Interviewer: The target is a DUF6968 domain-containing protein from Acetobacteraceae, possibly just one domain of it: MDERADDVFATRTLEVDGVPCFHLRVFKPMPEDDGAYWRCRYVIEGPLTRHSGSQCGIDGMQALLHAIYILGVEAELSEENLTGRLSWDGQSKHFGFPPGDADPGRAEVIRLAQQSQSK

The starting binder is an antibody Fv: VH: QVQLQQPGTDLVKPGASVKLSCKASGYILTVLDMHWVKQRPGQGLEWIGNIYLRVGIINQNEKFKNKATLTVDKSSSTAYMHLSSLTSEDSAVYYCAIGHSLLDYWGQGTTLTVSS VL: DIVMTQSQKFMSTSVGDRVSVTCKASQNVDNWVAWYQQKPGQSPKALIYSASNRQSGVPDRFTGSGSGTDFTLTISDVQSEDLTEYFCEQNLWDLSTFGGGTKLEIK

Predicted starting complex, target first:
Amino acid sequence: MDERADDVFATRTLEVDGVPCFHLRVFKPMPEDDGAYWRCRYVIEGPLTRHSGSQCGIDGMQALLHAIYILGVEAELSEENLTGRLSWDGQSKHFGFPPGDADPGRAEVIRLAQQSQSK
Amino acid sequence: QVQLQQPGTDLVKPGASVKLSCKASGYILTVLDMHWVKQRPGQGLEWIGNIYLRVGIINQNEKFKNKATLTVDKSSSTAYMHLSSLTSEDSAVYYCAIGHSLLDYWGQGTTLTVSS
Amino acid sequence: DIVMTQSQKFMSTSVGDRVSVTCKASQNVDNWVAWYQQKPGQSPKALIYSASNRQSGVPDRFTGSGSGTDFTLTISDVQSEDLTEYFCEQNLWDLSTFGGGTKLEIK
Repeated sequence: MDERADDVFATRTLEVDGVPCFHLRVFKPMPEDDGAYWRCRYVIEGPLTRHSGSQCGIDGMQALLHAIYILGVEAELSEENLTGRLSWDGQSKHFGFPPGDADPGRAEVIRLAQQSQSK
Repeated sequence: QVQLQQPGTDLVKPGASVKLSCKASGYILTVLDMHWVKQRPGQGLEWIGNIYLRVGIINQNEKFKNKATLTVDKSSSTAYMHLSSLTSEDSAVYYCAIGHSLLDYWGQGTTLTVSS
Repeated sequence: DIVMTQSQKFMSTSVGDRVSVTCKASQNVDNWVAWYQQKPGQSPKALIYSASNRQSGVPDRFTGSGSGTDFTLTISDVQSEDLTEYFCEQNLWDLSTFGGGTKLEIK
């Protein structure tokens, strides 16, 4: 069992309707294939969002950055957020992640998603 | 509603390359990543890799690293998989799918036939 | 690589029966397991995620169970449209692998 609780590198907890039940965890980046590339594992566990994923990079920094970018994108695009229920420390303007590359804008993403869900 | 549109068939010769497309509609470019799955006739499903449509980051099955290349055109909401050096072993149905812990939206699949 | 084994490729059953399809992981995957149904000529359809959670719109006769390495999809009151193929999948760390499939046939 290589992935234990003490291998968690960083965490964030967001609120869903004020309850701290949307958990994001990132694990220490690890080399693979004798250091040819690196992999950073992560987990998202919320009431409506569950994902056990990983991202690769040329080194540990890039793998970590990719994982953090994906966590931010997944939080913003989560059903919890698209239905207006997600907050961080009581506010919903941002969740403390760096912006995704080439993002056309969070407001436009949410607008399009709300149009799809109104049916 | 999320929809994934794939061409139904493609016929190619051995040694050639092909670029398979998956056009997304709805809000999937803003929500989820795109996965590609191979199914040979009468066989099971084999995961090829995924691409995060917003950022273009790829995670791929090592078995396919020299066979398949995943890309995305954000302006057209279209994901692509380029398959190179085709052999009869590449004859299969190729699906695109959207999801994380569950692939809950699937394209209809493209049937690729590699024959002379 | 994590291997998912569905030891029975074919199972015979009858409409109205209760049938269980099994899947075994080569190592602990906790509950990061999904189940899919595939009818001939169609793309797979999502049934179960996180080992036991039914996808929206999936009939109550489909239930998933298990954790760790041993997983089961149970179909109670089998309907004629259920006589098709079922795949398990592990998706831990996005490095997905599928079971070989189990085809349910009429007895």

Where does it sit?

Designer: Across target strands carrying R39, R41 and the stretch from R50 to Q55, and against a helix carrying I70 and E74. Numbering is sequential along each chain. Binder residues are marked VH or VL, and all others are the target's. Every structure and change in binding here is computed, not measured.

Interviewer: Take VL D94->K, in CDR-L3. The aspartate hydrogen-bonds to H51, packs against H51 and G53, and pairs backbones with S52. Does the mutation weaken or strengthen association?

Designer: It is predicted to weaken it greatly, and no reliable pose emerges. A long, positive side chain probably cannot replace a short hydrogen-bond acceptor beside H51.

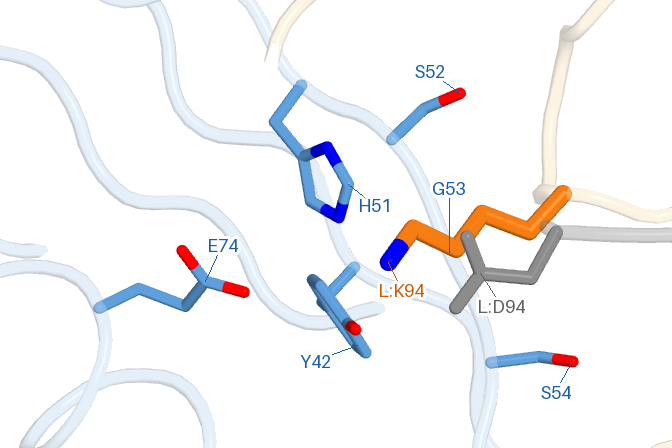
VL D94->K near target H51, S52 and G53, with the old side chain gray, the new one orange and target residues blue. These views use one predicted model apiece and draw its polar contacts as dashes; the discussion ignores those that don't recur across predictions.

Interviewer: Next come VL L92->F and VL W93->G. The leucine grazes S52. The tryptophan lies against F27, R41, V43, S52 and G53, and its backbone bonds to S52 and S54. Favourable or unfavourable?

Designer: Strongly unfavourable in the prediction, with no dependable placement. Glycine removes a broad packing surface and may loosen the loop, but the phenylalanine could share the blame.

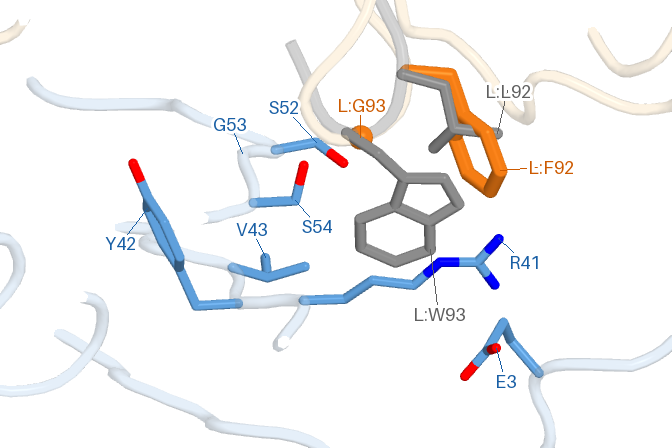
VL W93->G and VL L92->F, laid onto the earlier pose, near target R41, V43 and S52.

Interviewer: VL N31->D changes a CDR-L1 asparagine that hydrogen-bonds to R50. Is it worth synthesizing for tighter binding?

Designer: Likely yes, as predicted binding improves. The hydrogen bond becomes a salt bridge with R50, although VL W32 loses contact with E45. Aspartate keeps nearly the same shape while adding a complementary charge, which probably explains the gain. This becomes the working design.

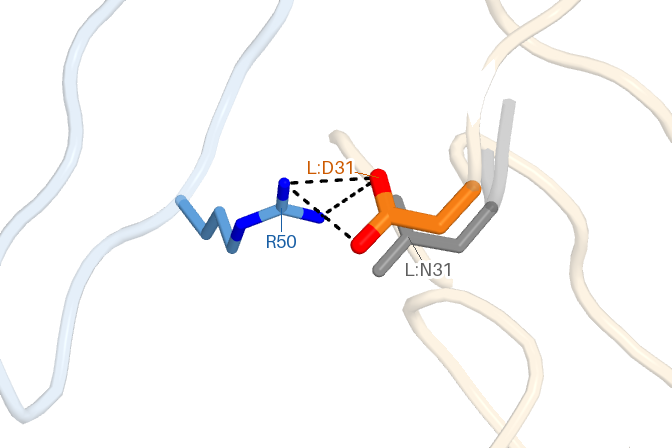
VL N31->D beside target R50.

Interviewer: Now VH S101->Q with VL W93->S. The CDR-H3 serine bonds to the backbone of R50, and the tryptophan has its strand contacts and now reaches R4 too. Good idea or bad?

Designer: Bad. Predicted binding drops steeply and the pose is uncertain. Serine cannot cover the tryptophan's patch, and glutamine may be too long for the backbone bond. Either could be responsible.

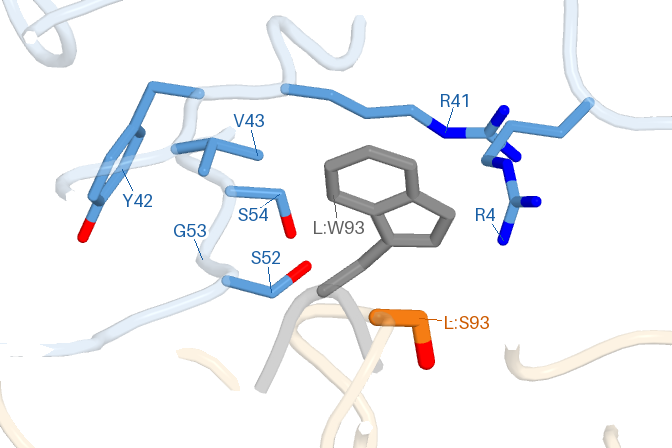
VL W93->S, laid onto the earlier pose, near target R4, R41, V43 and S52.

Interviewer: Consider VH Y52->R with VL V29->Y. The CDR-H2 tyrosine bonds to Y42 and E74 and packs against I70, while the valine just brushes R4. Does this undermine the working design?

Designer: Yes, the predicted binding is weaker. The arginine bonds to Y42 and H51 and forms a salt bridge with E74, while VL Y29 finds no lasting contact. The pose shifts: VH R54 also pairs with E74, but VH L32 leaves E74 and L77, and VH N59 loses its bond to R39. The new salt bridges apparently do not repay that disruption.

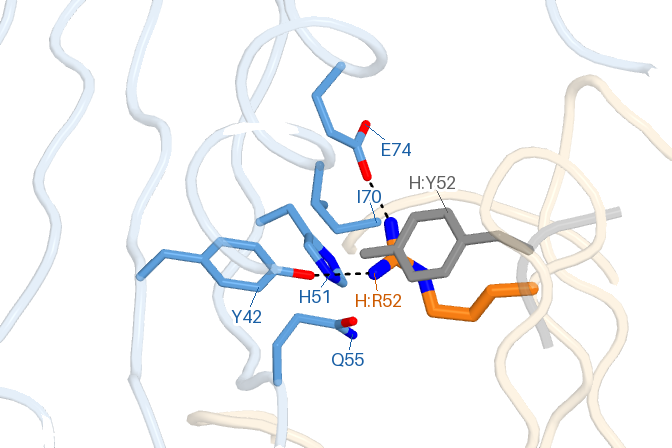
VH Y52->R among target Y42, H51, I70 and E74.

Interviewer: What about VH Y52->K with VL W93->F, replacing that same tyrosine and the tryptophan lying across the strands? Is it an upgrade?

Designer: No, a large predicted downgrade. The pose moves, and the lysine only packs against Q55. Phenylalanine keeps R4, F27 and R41 but gives up packing on V43, S52 and G53, and VL D94 loses its bond to H51. A smaller ring seems to cover too little, though the lysine confounds that reading.

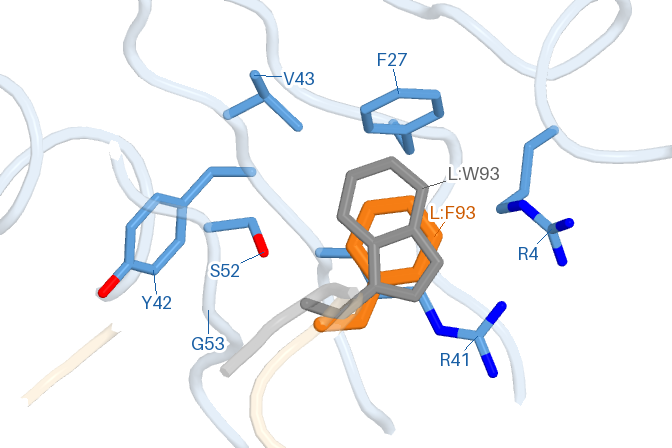
VL W93->F near target F27, R41, V43 and S52.

Interviewer: VH Y52->L comes with VL L95->N. The tyrosine spans Y42, I70 and E74, and the leucine rests against R39. Weaker or stronger?

Designer: Much weaker, by prediction, with no trustworthy pose. Leucine cannot make the tyrosine's hydrogen bonds, and asparagine offers R39 less nonpolar surface. Both losses may matter.

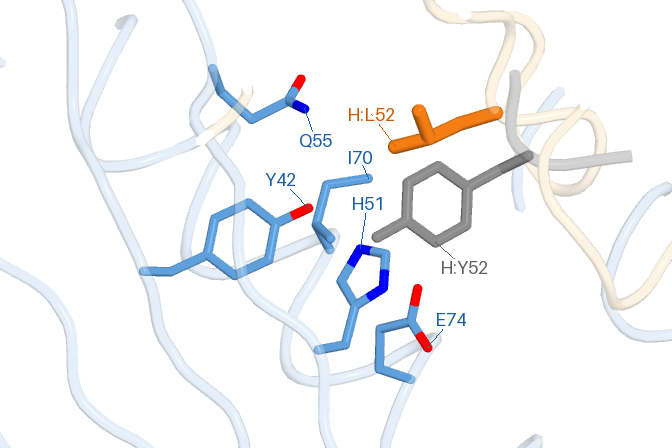
VH Y52->L near target Y42, I70 and E74.

Interviewer: Take VH L32->R with VL D94->S. The CDR-H1 leucine touches V73, E74 and L77, and the aspartate engages H51, S52 and G53. How does that rate for binding?

Designer: Very unfavourable in the model. The arginine makes no steady contact, despite E74 being nearby. Serine keeps the backbone pairing and bonds to S52, but loses H51 and G53. Giving up contacts at both sites plausibly outweighs a new bond from VH H100 to E74.

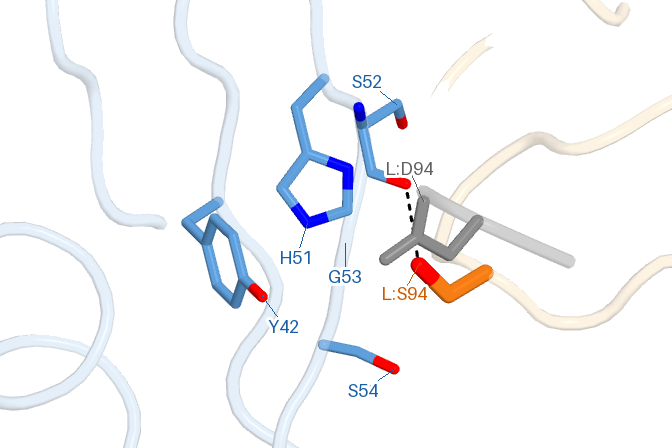
VL D94->S near target H51, S52 and G53.

Interviewer: VL L92->W replaces a leucine that now packs against R4. Would it be worth making?

Designer: No, it is expected to bind far worse, and it has no convincing pose. With the earlier phenylalanine design, this suggests that a bulky ring here disturbs CDR-L3.

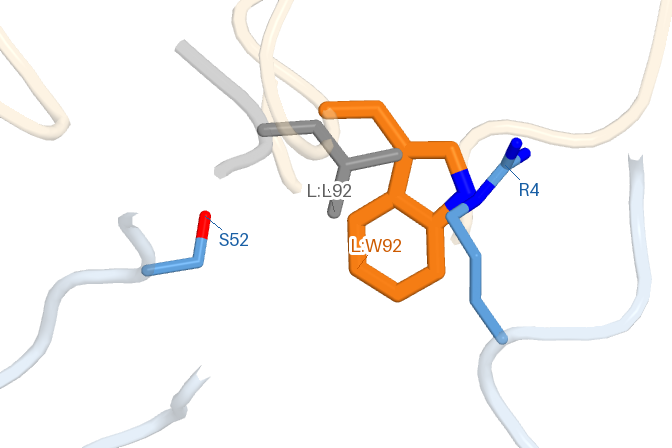
VL L92->W near target R4 and S52.

Interviewer: VL Q27->V changes a CDR-L1 residue with no steady target contact. Good idea or bad?

Designer: Neither, as predicted binding holds steady. Valine makes no lasting contact either, so the position probably contributes little. VH L32 loses its contact with E74 at no evident cost. The glutamine stays.

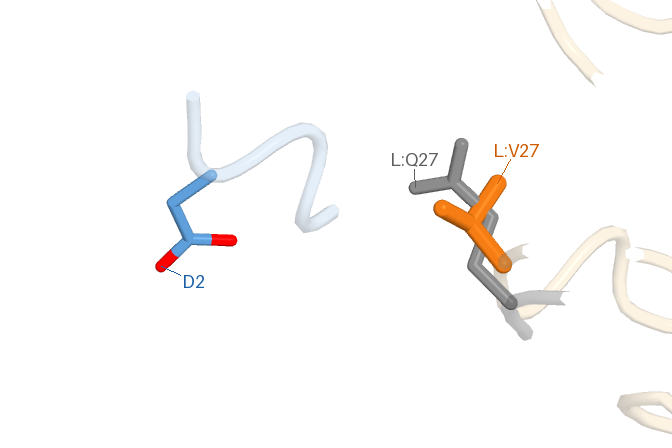
VL Q27->V with target D2.

Interviewer: In CDR-H3, VH H100->K replaces a histidine that packs against H51 and hydrogen-bonds to it. Does that undercut the working design?

Designer: No, it keeps pace in the prediction. Lysine retains the packing without the hydrogen bond, and VL W93 gains a backbone pairing with S54. The histidine's bond may be dispensable or simply offset. The mutation is not carried forward.

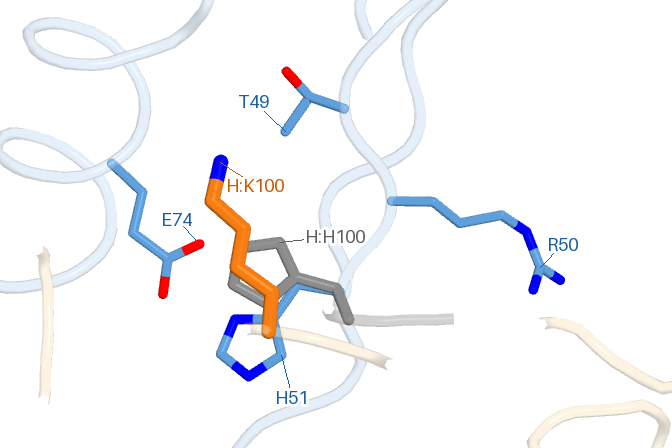
VH H100->K near target H51 and E74.

Interviewer: VL S50->R changes a CDR-L2 serine that touches target R50 and bonds to it. An upgrade?

Designer: No, a steep computed downgrade. The arginine still packs against target R50, but the hydrogen bond is gone and the positive charges sit close together, so repulsion is the likely cause. VL D30 and VL W93 also lose R4.

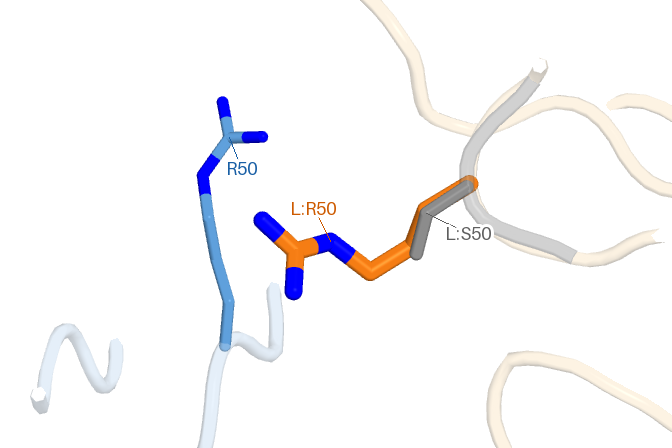
VL S50->R beside target R50, with the old binder laid onto the new pose.

Interviewer: Now VH Y52->M with VH R54->L. The tyrosine contacts Y42, I70 and E74, while the arginine only skims D101 and A102. Does association weaken or strengthen?

Designer: It weakens in the model. Leucine finds V109, but methionine hardly reaches E74, and VH N59 loses its bond to R39. The tyrosine's combination of ring and hydroxyl looks hard to replace, although no design changes it alone.

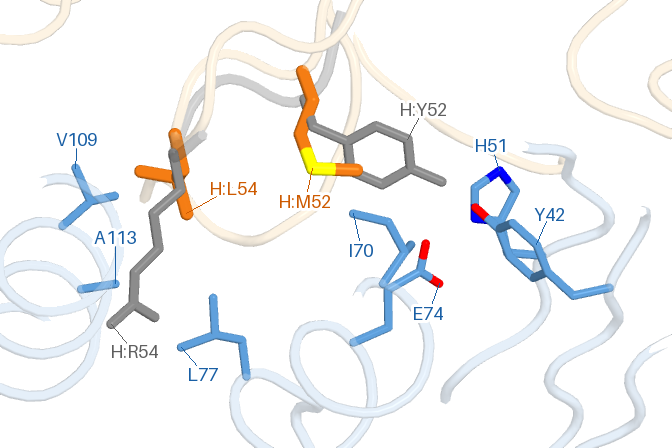
VH R54->L and VH Y52->M near target Y42, I70, E74 and V109.

Interviewer: VL D30->G is paired with VL D94->S. The former aspartate makes a salt bridge with R4, and the latter bonds to H51. Favourable or not?

Designer: Markedly unfavourable, as computed. Glycine only brushes M1, and VH L32 slips off E74 and L77. Serine again holds S52 while losing H51 and G53. That recurring loss makes it a suspect, though the missing salt bridge may contribute.

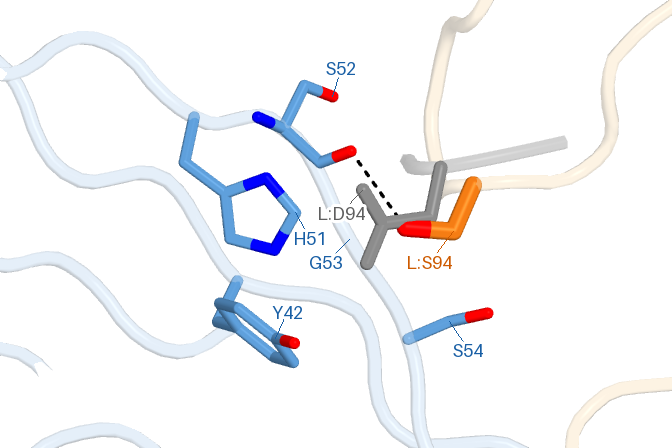
VL D94->S alongside target H51, S52 and G53.

Interviewer: VL S50->G and VL L95->A replace the serine bonded to target R50 and the leucine against R39. Worth synthesizing?

Designer: No, predicted binding is far poorer. Glycine scarcely touches target R50, and alanine has no stable contact. VL D94 gains a salt bridge with R39, but VH N59 loses its bond there and VL W93 loses backbone pairing with S52. The trimmed side chains probably leave the strands less well supported.

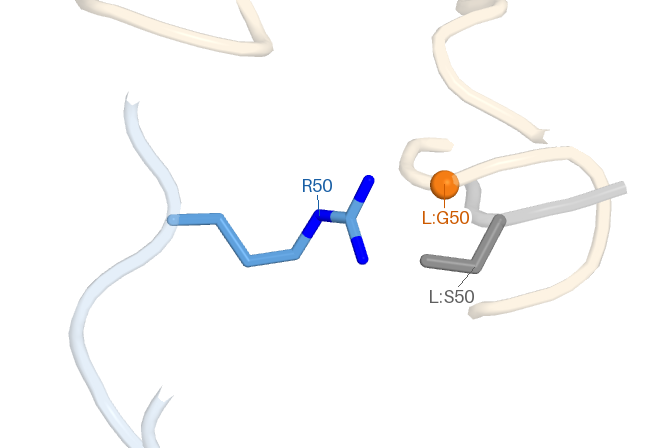
VL S50->G beside target R50.

Interviewer: Consider VH L32->R with VH I57->E. The leucine lies against V73, E74 and L77, and the CDR-H2 isoleucine against H66. Good idea or bad?

Designer: Bad. Modelled affinity falls sharply and no pose is reliable. Arginine may be too long here, and glutamate may pay for burying its charge against the helix, but their effects cannot be separated.

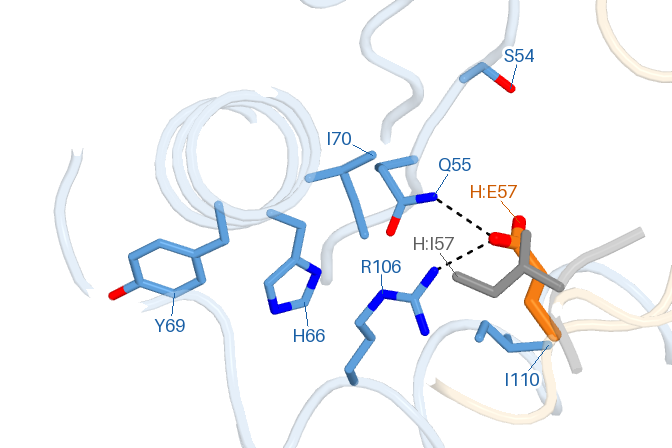
VH I57->E near target Q55, H66 and I70.

Interviewer: And VH L32->D with VH I57->L, replacing the same residues against V73, E74, L77 and H66? Does that undermine the working design?

Designer: No, it is predicted to build on it. The new leucine packs against Q55, H66 and I70, while the aspartate keeps only L77. VL D30 and VL W93 lose R4. Broader packing by the leucine may help, but neither mutation is isolated, and the contacts show no clear benefit from the aspartate. Both are carried forward.

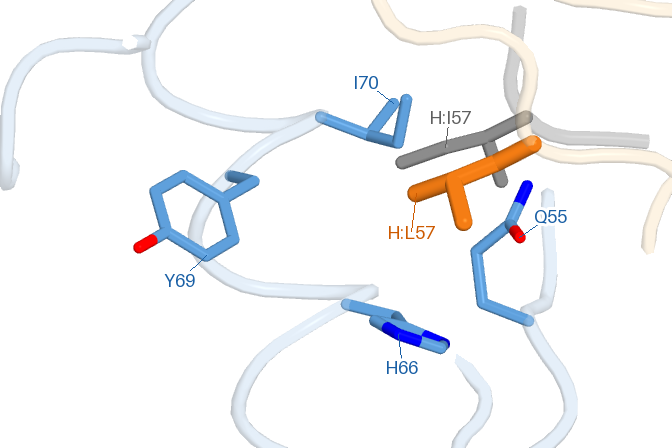
VH I57->L among target Q55, H66 and I70.

Interviewer: Which design is best overall?

Designer: That one, combining VL N31->D, VH L32->D and VH I57->L. It has a confidently modelled interface and is predicted to bind far better than the start.

Its sequence is: VH: QVQLQQPGTDLVKPGASVKLSCKASGYILTVDDMHWVKQRPGQGLEWIGNIYLRVGLINQNEKFKNKATLTVDKSSSTAYMHLSSLTSEDSAVYYCAIGHSLLDYWGQGTTLTVSS VL: DIVMTQSQKFMSTSVGDRVSVTCKASQNVDDWVAWYQQKPGQSPKALIYSASNRQSGVPDRFTGSGSGTDFTLTISDVQSEDLTEYFCEQNLWDLSTFGGGTKLEIK

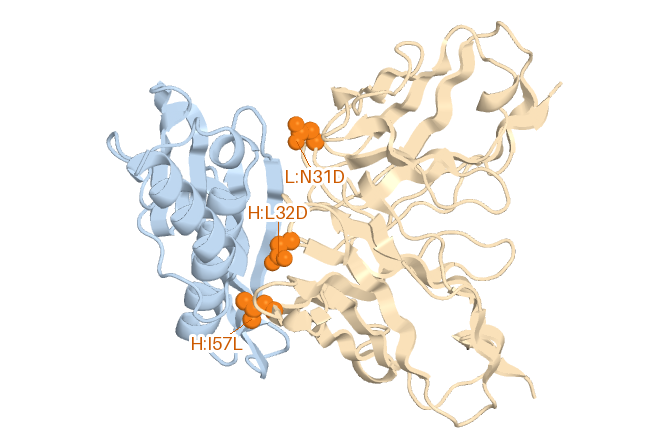
The whole final complex, with the target pale blue, the binder pale orange and side chains that differ from the start as orange spheres.

Interviewer: So what does this target want from a binder?

Designer: On the strands, the predictions favour a large aromatic at VL W93 and a short acid at VL D94 facing H51, both pairing backbones with S52. VL W32 adds aromatic packing beside them. Target R50 suits an acid at VL D31 and small hydrogen-bonding partners at VL S50 and VH S101. R39 is met by nonpolar VL L95 and polar VH N59.

Toward the helix, they favour the ring and hydroxyl of VH Y52 against I70 and Y42, and nonpolar VH L57 together with short VH D32. VL Q27 and VH H100 each tolerate the substitution tried.

They argue against positive charge at VL S50 or VL D94, and against a bulky ring replacing VL L92. Designs that shrink VL W93 or VL L95, replace VH Y52, or put arginine at VH position 32 also fare worse, though that evidence comes from paired mutations.